Designing a minibinder against a MerR family regulator

A tyrosine on one of the target's helices is the most distinctive residue of this site, with side chains from two binder helices gathered around it. The target is a MerR family transcriptional regulator from Pediococcus acidilactici, possibly just one domain of it, and the binder is a 63-residue minibinder. All structures and binding effects here are computed, not measured.

Target sequence: MYSIQDLAKLAGISSRTLRYYDQIGLLVPARRTESGTRWYAKAQVDELQRILFFKTLGVSLATIREIMAQPLATQIAALESQRGRIAEKQRRLQDLDLAISSSIKMLRGVGKMSDSEKFSSLKAQRLAENESQFGQEIR

Starting binder: DALREDALDFFQEHHAVDFSEEMLEEMKDMSADALIEVARQNGLYEHLLIYLKAGEEESADDQ

Structure prediction before any mutation:
Amino acid sequence: MYSIQDLAKLAGISSRTLRYYDQIGLLVPARRTESGTRWYAKAQVDELQRILFFKTLGVSLATIREIMAQPLATQIAALESQRGRIAEKQRRLQDLDLAISSSIKMLRGVGKMSDSEKFSSLKAQRLAENESQFGQEIR
Amino acid sequence: DALREDALDFFQEHHAVDFSEEMLEEMKDMSADALIEVARQNGLYEHLLIYLKAGEEESADDQ
Repeated sequence: MYSIQDLAKLAGISSRTLRYYDQIGLLVPARRTESGTRWYAKAQVDELQRILFFKTLGVSLATIREIMAQPLATQIAALESQRGRIAEKQRRLQDLDLAISSSIKMLRGVGKMSDSEKFSSLKAQRLAENESQFGQEIR
Repeated sequence: DALREDALDFFQEHHAVDFSEEMLEEMKDMSADALIEVARQNGLYEHLLIYLKAGEEESADDQ
């Protein structure tokens, strides 16, 4: 069993945060003493870890509370959904990086060409761009 | 002002995801009354009051 102060230190958060979580029903202590002191068991430590993990993923407290009230299978589905969102953002950032890299290459390539090569290569590039699906991954 | 700092901490620590970076930066210069109004306009007023009370309970536990 952890006191509120010991759990706060373990998790790297404030005791005020743990009291707030208790009062909004997000993380309820396992037991309260006659004096009102809060005690947390291993189950609450595991719950806090999940709450803080969702918070790190950018999930709002309102949504975390809804997720934590559900059976574990539903919580897993919520995490799978978040993984999908992250994968989509990663794909978009990768596409942007490739577009920037390609633009740098083109600028460097044009700077090295003779006058004749500049126009011949440009015509070939226009044809390739018309046939290319660059930046067109929609799904 | 302790009230202002607590209200600002509430937004930055627990509700940052609900606001743009520009709004979070503007909050740093807001008065306590302005921060309370932001909470009202965003459905967070009751939660702000609970957060403020959680700080009072910490002080009472020192007795």

That tyrosine is the target's Tyr20, and the binder meets it with helices 1 and 4. Each round mutates the working design, meaning the best one so far, and is compared with it.

Round 1 is H47V, in helix 4, and the binder carrying it forms a weaker predicted interaction than the starting design. The binder's His47 lies against the target's Tyr20 and Ile24 and hydrogen bonds to its Arg65. Valine keeps only the Tyr20 contact, probably because it is shorter and has no polar group. The mutation is dropped.

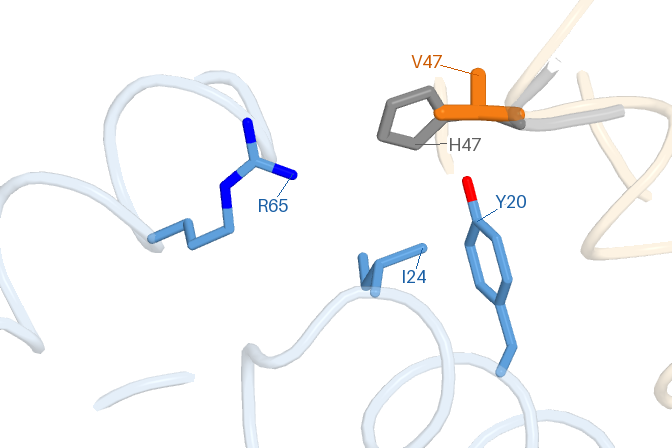
H47V, with the old side chain in gray, the new one in orange, and target residues Tyr20, Ile24 and Arg65 in blue. Throughout, dashed lines are the polar contacts of just the one model drawn; some don't hold up in repeat predictions, and the text doesn't count them.

Round 2 pairs A54N with E58D in helix 4, and the computed outcome is strongly negative for binding. The binder's Ala54 nestles against the target's Arg19 and Tyr20, with a backbone hydrogen bond to Arg19. Asparagine gives up that bond and the Tyr20 contact, and bonds to the target's Gln23. Aspartate at 58 retains the salt bridge to Arg19, so I suspect crowding at 54, though the pair cannot be separated.

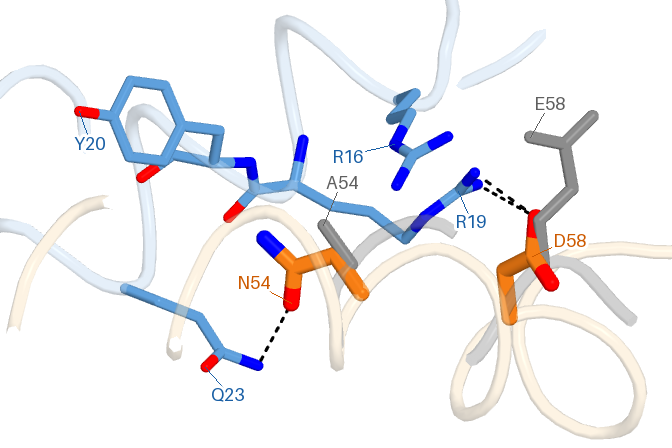
A54N and E58D beside target residues Arg16, Arg19, Tyr20 and Gln23.

Round 3 brings E13L, in helix 1, and predicted binding deteriorates sharply. The binder's Glu13 holds the target's Lys55 through a salt bridge and a backbone hydrogen bond. Leucine cannot pair with that charge, which may be the cause, but the variant cannot be placed reliably on the target, so its contacts are unknown.

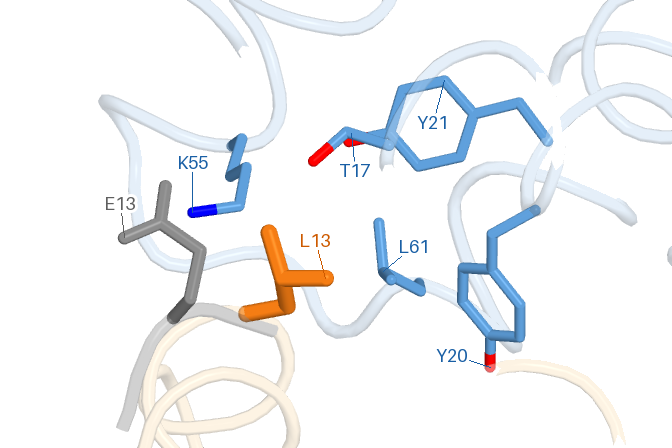
E13L with target Lys55 and nearby Thr17, Tyr20, Tyr21 and Leu61.

Carrying E57S in round 4, the binder roughly matches the working design in predicted strength. Its Glu57, in helix 4, hydrogen bonds to the target's Gln23 and forms a salt bridge with Arg38, while serine only grazes the target's Arg19. Exposed polar pairs compete with water, which could be why these seem dispensable. With nothing gained, glutamate stays.

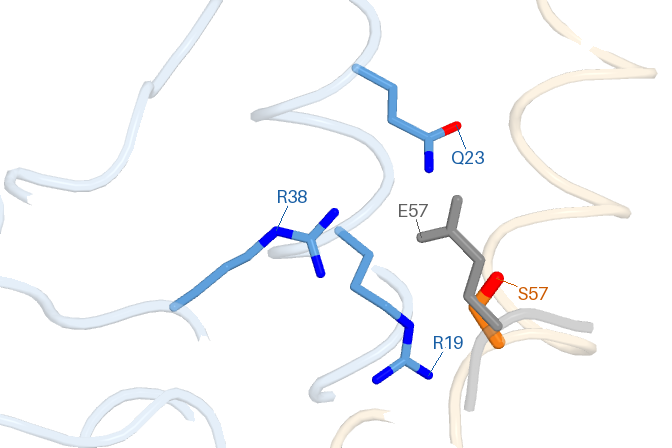
E57S near target residues Arg19, Gln23 and Arg38.

Round 5 sets E58R against the working design, and the computed outcome is flat. Reversing this helix 4 charge removes the salt bridge to the target's Arg19, and the new arginine finds no lasting partner. The binder's Ala60 and Asp61 pick up contacts with the target's Gly36, Ile4 and Gln5, so either these compensate or the bridge is worth little.

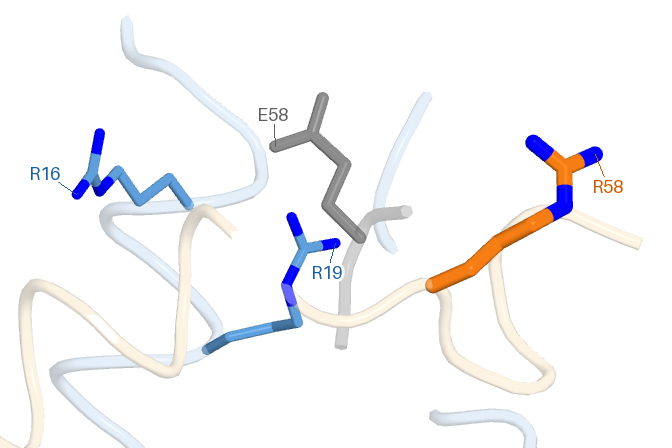
E58R with target residues Arg16 and Arg19.

For round 6 the mutations are H14T and Y51D, and modelled binding deteriorates greatly. In helix 1, the binder's His14 hydrogen bonds to the target's Thr17 and Lys55 and touches Tyr20, Tyr21 and Leu61. In helix 4, its Tyr51 rests against the target's Arg16 and Tyr20. No trustworthy arrangement emerges for the variant. Replacing both rings with short polar groups plausibly undermines both helices' hold.

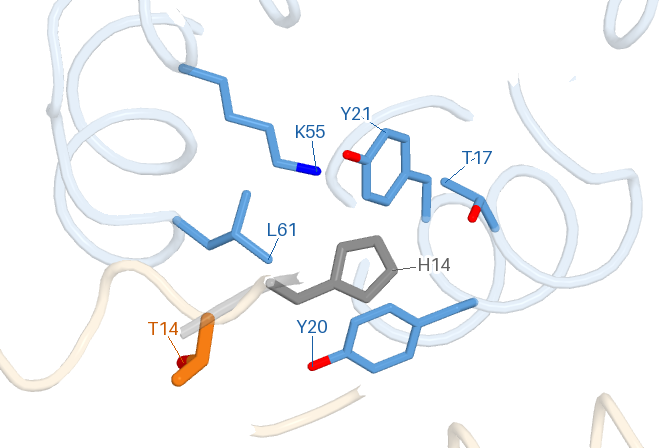
H14T, laid onto the earlier design's pose, among target residues Thr17, Tyr20, Tyr21, Lys55 and Leu61.

With I50T and E57L in round 7, both in helix 4, the binder forms a weaker predicted interaction. Its Ile50 spans the target's Tyr20, Gln23 and Ile24. Threonine no longer reaches Ile24, and the binder's His47 loses that contact too, while leucine at 57 just brushes the target's Arg19. Since serine is tolerated at 57, lost hydrophobic cover over Ile24 is the likelier explanation.

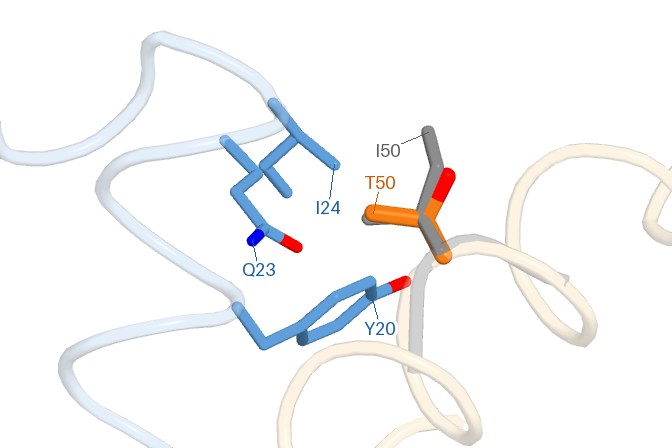
I50T against target residues Tyr20, Gln23 and Ile24.

Round 8 tests V17A, in helix 1, and the computed outcome is positive for binding. The binder's Val17 touches Gly58 and Ser60 in a target loop, whereas alanine here touches only Ser60. The binder's His14 also loses contact with the target's Tyr21 and Leu61. These losses do not explain a gain, although a smaller side chain might sit more easily against the loop. V17A joins the working design.

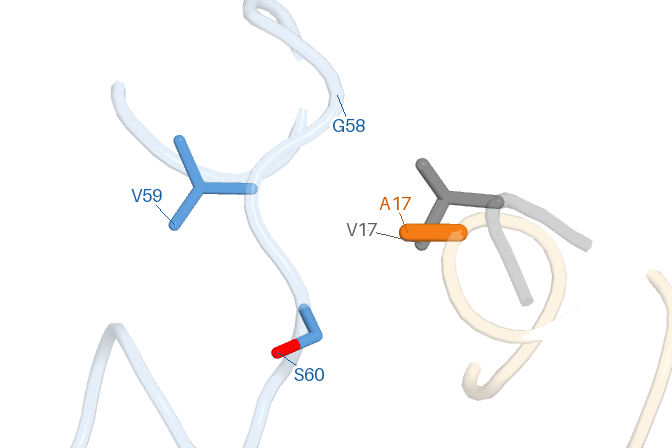
V17A beside target residues Gly58, Val59 and Ser60.

Round 9 brings D6A and H14E, both in helix 1, and predicted binding improves. Alanine gives up the salt bridge from the binder's Asp6 to the target's Arg16. At 14, glutamate keeps the hydrogen bond to the target's Thr17, adds one to Tyr21, lies against Tyr20 and Tyr21, and replaces histidine's hydrogen bond to Lys55 with a salt bridge. A carboxylate suits this cluster of hydroxyls and positive charge, so it is the probable source of the gain, though neither mutation is tested alone. Both are carried forward.

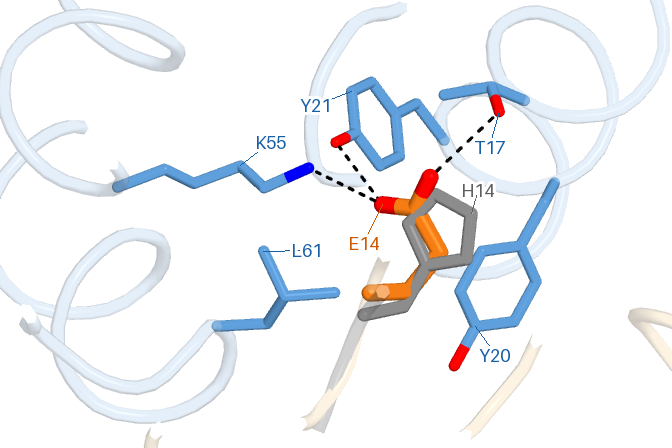
H14E among target residues Thr17, Tyr20, Tyr21, Lys55 and Leu61.

Carrying F10T and D61E in round 10, the binder is predicted to interact far more weakly. In the working design, Phe10 of helix 1 leans on the target's Tyr20, and Asp61 of helix 4 now forms salt bridges with the target's Arg19 and Arg38. The variant's placement is too uncertain to read. Losing an aromatic ring is the larger chemical change, but this round cannot assign the blame.

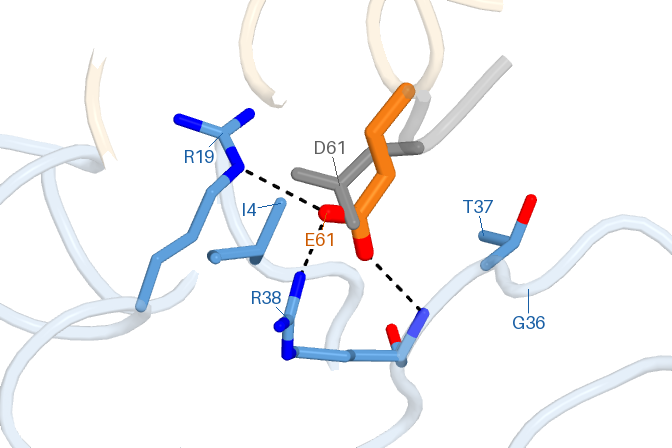
D61E with target residues Ile4, Arg19, Gly36, Thr37 and Arg38.

Round 11 combines F10T with Y51I, and the computed outcome is negative. Threonine at 10 trades contact with the target's Tyr20 for a hydrogen bond to its Arg16, while isoleucine at 51 still touches both. The binder's Glu13 and Glu14 lose hydrogen bonds to the target's Lys55 and Thr17, respectively, suggesting that helix 1 seats less well without the two rings.

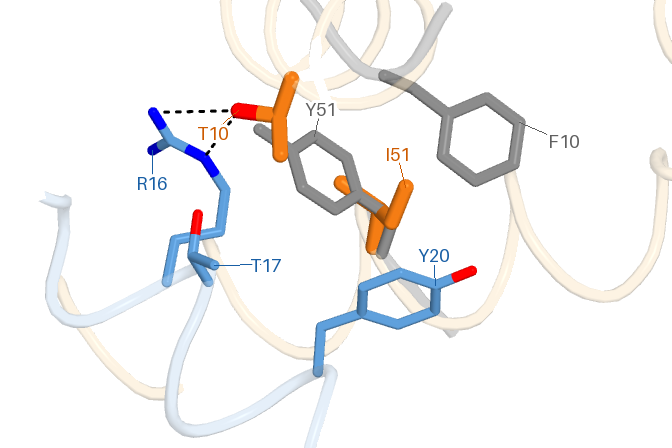
Y51I and F10T around target residues Arg16, Thr17 and Tyr20.

For A7S in round 12, predicted binding stays essentially unchanged. Neither alanine nor serine at this helix 1 position keeps up any contact with the target, so the added hydroxyl seems to have little to do. A hydrogen bond appears between the binder's Asp62 and the target's Gln5 without evident benefit, and alanine stays.

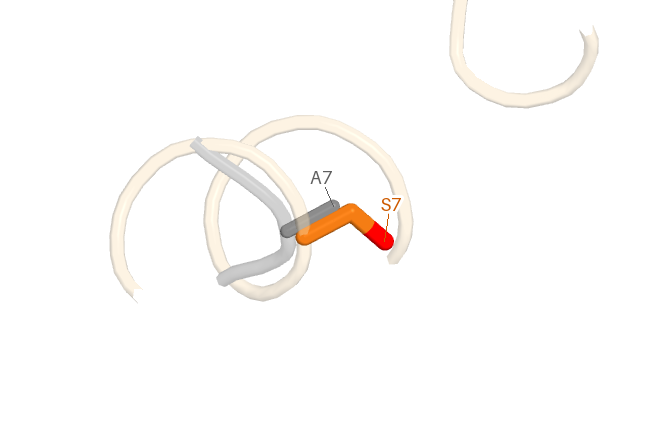
A7S, with no target residue close enough to be drawn.

With A54Y and A60N in round 13, both in helix 4, the binder forms a much weaker modelled interaction. Like asparagine earlier, tyrosine at 54 bonds to the target's Gln23 while losing the Tyr20 contact and the backbone bond to Arg19. Asparagine at 60 loses only a faint touch on the target's Ser35, Gly36 and Thr37. The repeated pattern suggests that 54 needs to be small, although both tests include a second mutation.

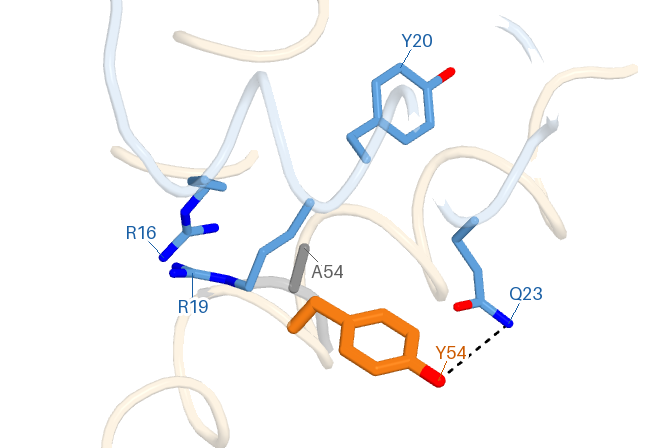
A54Y beside target residues Arg16, Arg19, Tyr20 and Gln23.

Round 14 takes Y51I alone, and the computed outcome is strongly negative. Isoleucine touches the target's Arg16 and Tyr20 just as tyrosine does, but the binder's Ala54 comes away from Tyr20. A flat ring may fit between these partners better than a branched side chain. The contacts do not explain why the penalty is larger here than alongside F10T.

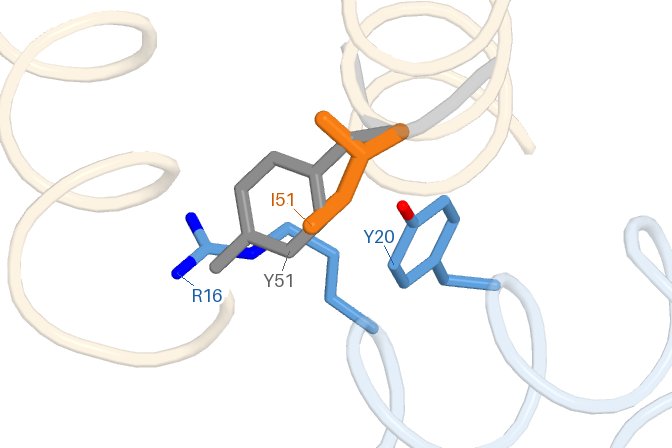
Y51I with target residues Arg16 and Tyr20.

Round 15 brings D61E alone, and expected binding holds about level. Glutamate preserves aspartate's salt bridges to the target's Arg19 and Arg38 and also reaches its Ile4, Thr37 and the Arg38 backbone. The added contacts bring no clear gain, so aspartate stays. This points to F10T, or the combination, as the trouble in round 10.

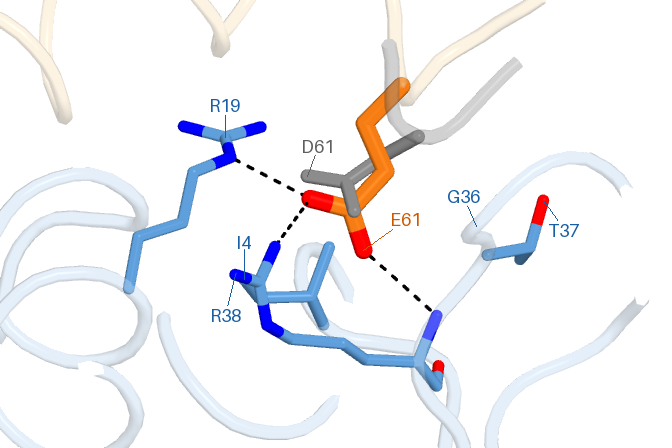
D61E near target residues Ile4, Arg19, Gly36, Thr37 and Arg38.

Carrying E14Y in round 16, the binder has a far weaker predicted interaction than the working design. Its Glu14 ties together the target's Thr17, Tyr21 and Lys55, and with tyrosine there is no dependable bound structure. The bulky, neutral ring cannot form the salt bridge and may not fit the space.

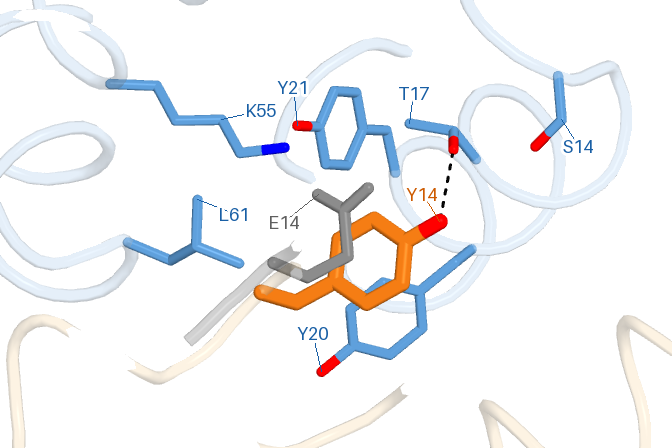
E14Y among target residues Ser14, Thr17, Tyr20, Tyr21, Lys55 and Leu61.

Round 17 tests F10W, and the computed outcome is heavily negative. Tryptophan keeps phenylalanine's contact with the target's Tyr20 and even adds a hydrogen bond to it, so the contacts do not account for the drop. The larger ring may simply be harder to accommodate.

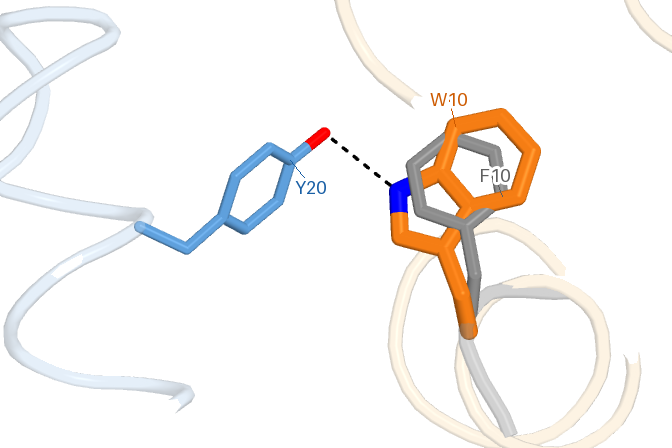
F10W next to target Tyr20.

For E58Q in round 18, predicted binding remains much the same. In the working design, Glu58 touches the target's Arg19 without a salt bridge, and glutamine does likewise. The binder's Asp61 and Asp62 gain hydrogen bonds to the target's Arg38 backbone and Gln5, respectively. As in round 5, the charge at 58 appears unimportant, and the mutation is not kept.

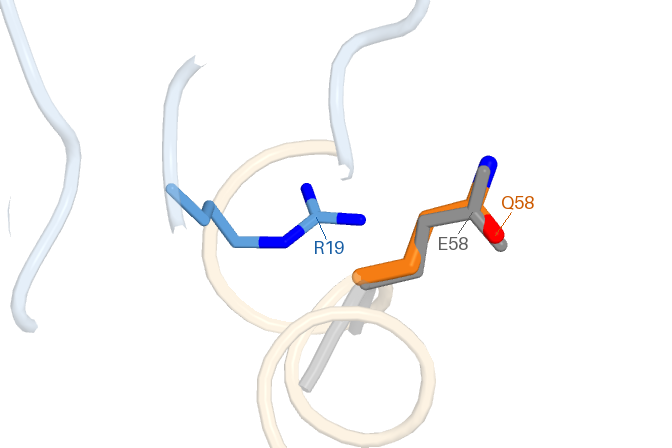
E58Q next to target Arg19.

The best design overall carries D6A, H14E and V17A. It is predicted to bind far better than the starting design, and its interface is modelled with confidence.

Final binder: DALREAALDFFQEEHAADFSEEMLEEMKDMSADALIEVARQNGLYEHLLIYLKAGEEESADDQ

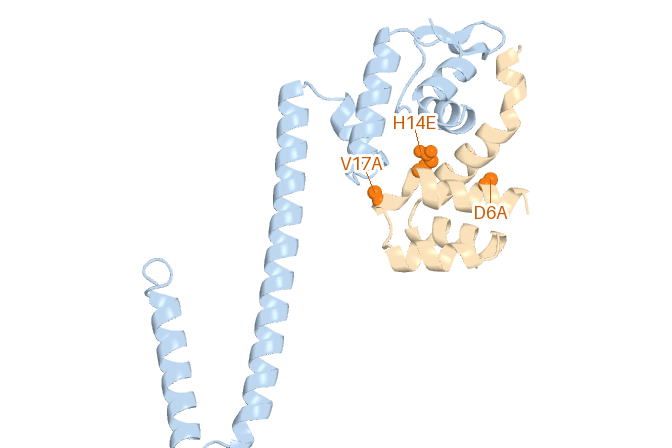
The final complex, with the target in pale blue, the binder in pale orange, and the D6A, H14E and V17A side chains as orange spheres.

The predictions favor a binder that encloses the target's Tyr20 with closely fitted side chains. On the binder, that means phenylalanine at 10, tyrosine at 51, probably a small alanine at 54, and histidine at 47 and hydrophobic isoleucine at 50 extending the cover to the target's Ile24. The binder's His15 also hydrogen bonds to Tyr20, but is never varied. Along helix 1, they favor glutamates at 13 and 14 facing the target's Lys55, with the latter also reaching its Thr17 and Tyr21, and alanine over valine at binder position 17.

The predictions argue against leucine at binder position 13, tyrosine at 14, tryptophan at 10, valine at 47, isoleucine at 51 and, less certainly, larger residues at 54 or threonine at 50. Positions 7, 57, 58 and 61 tolerate the single mutations tried, and extra contacts near the binder's C-terminus bring no clear predicted gain. The fit around the target's Tyr20 and the acidic partners for its Lys55 come first.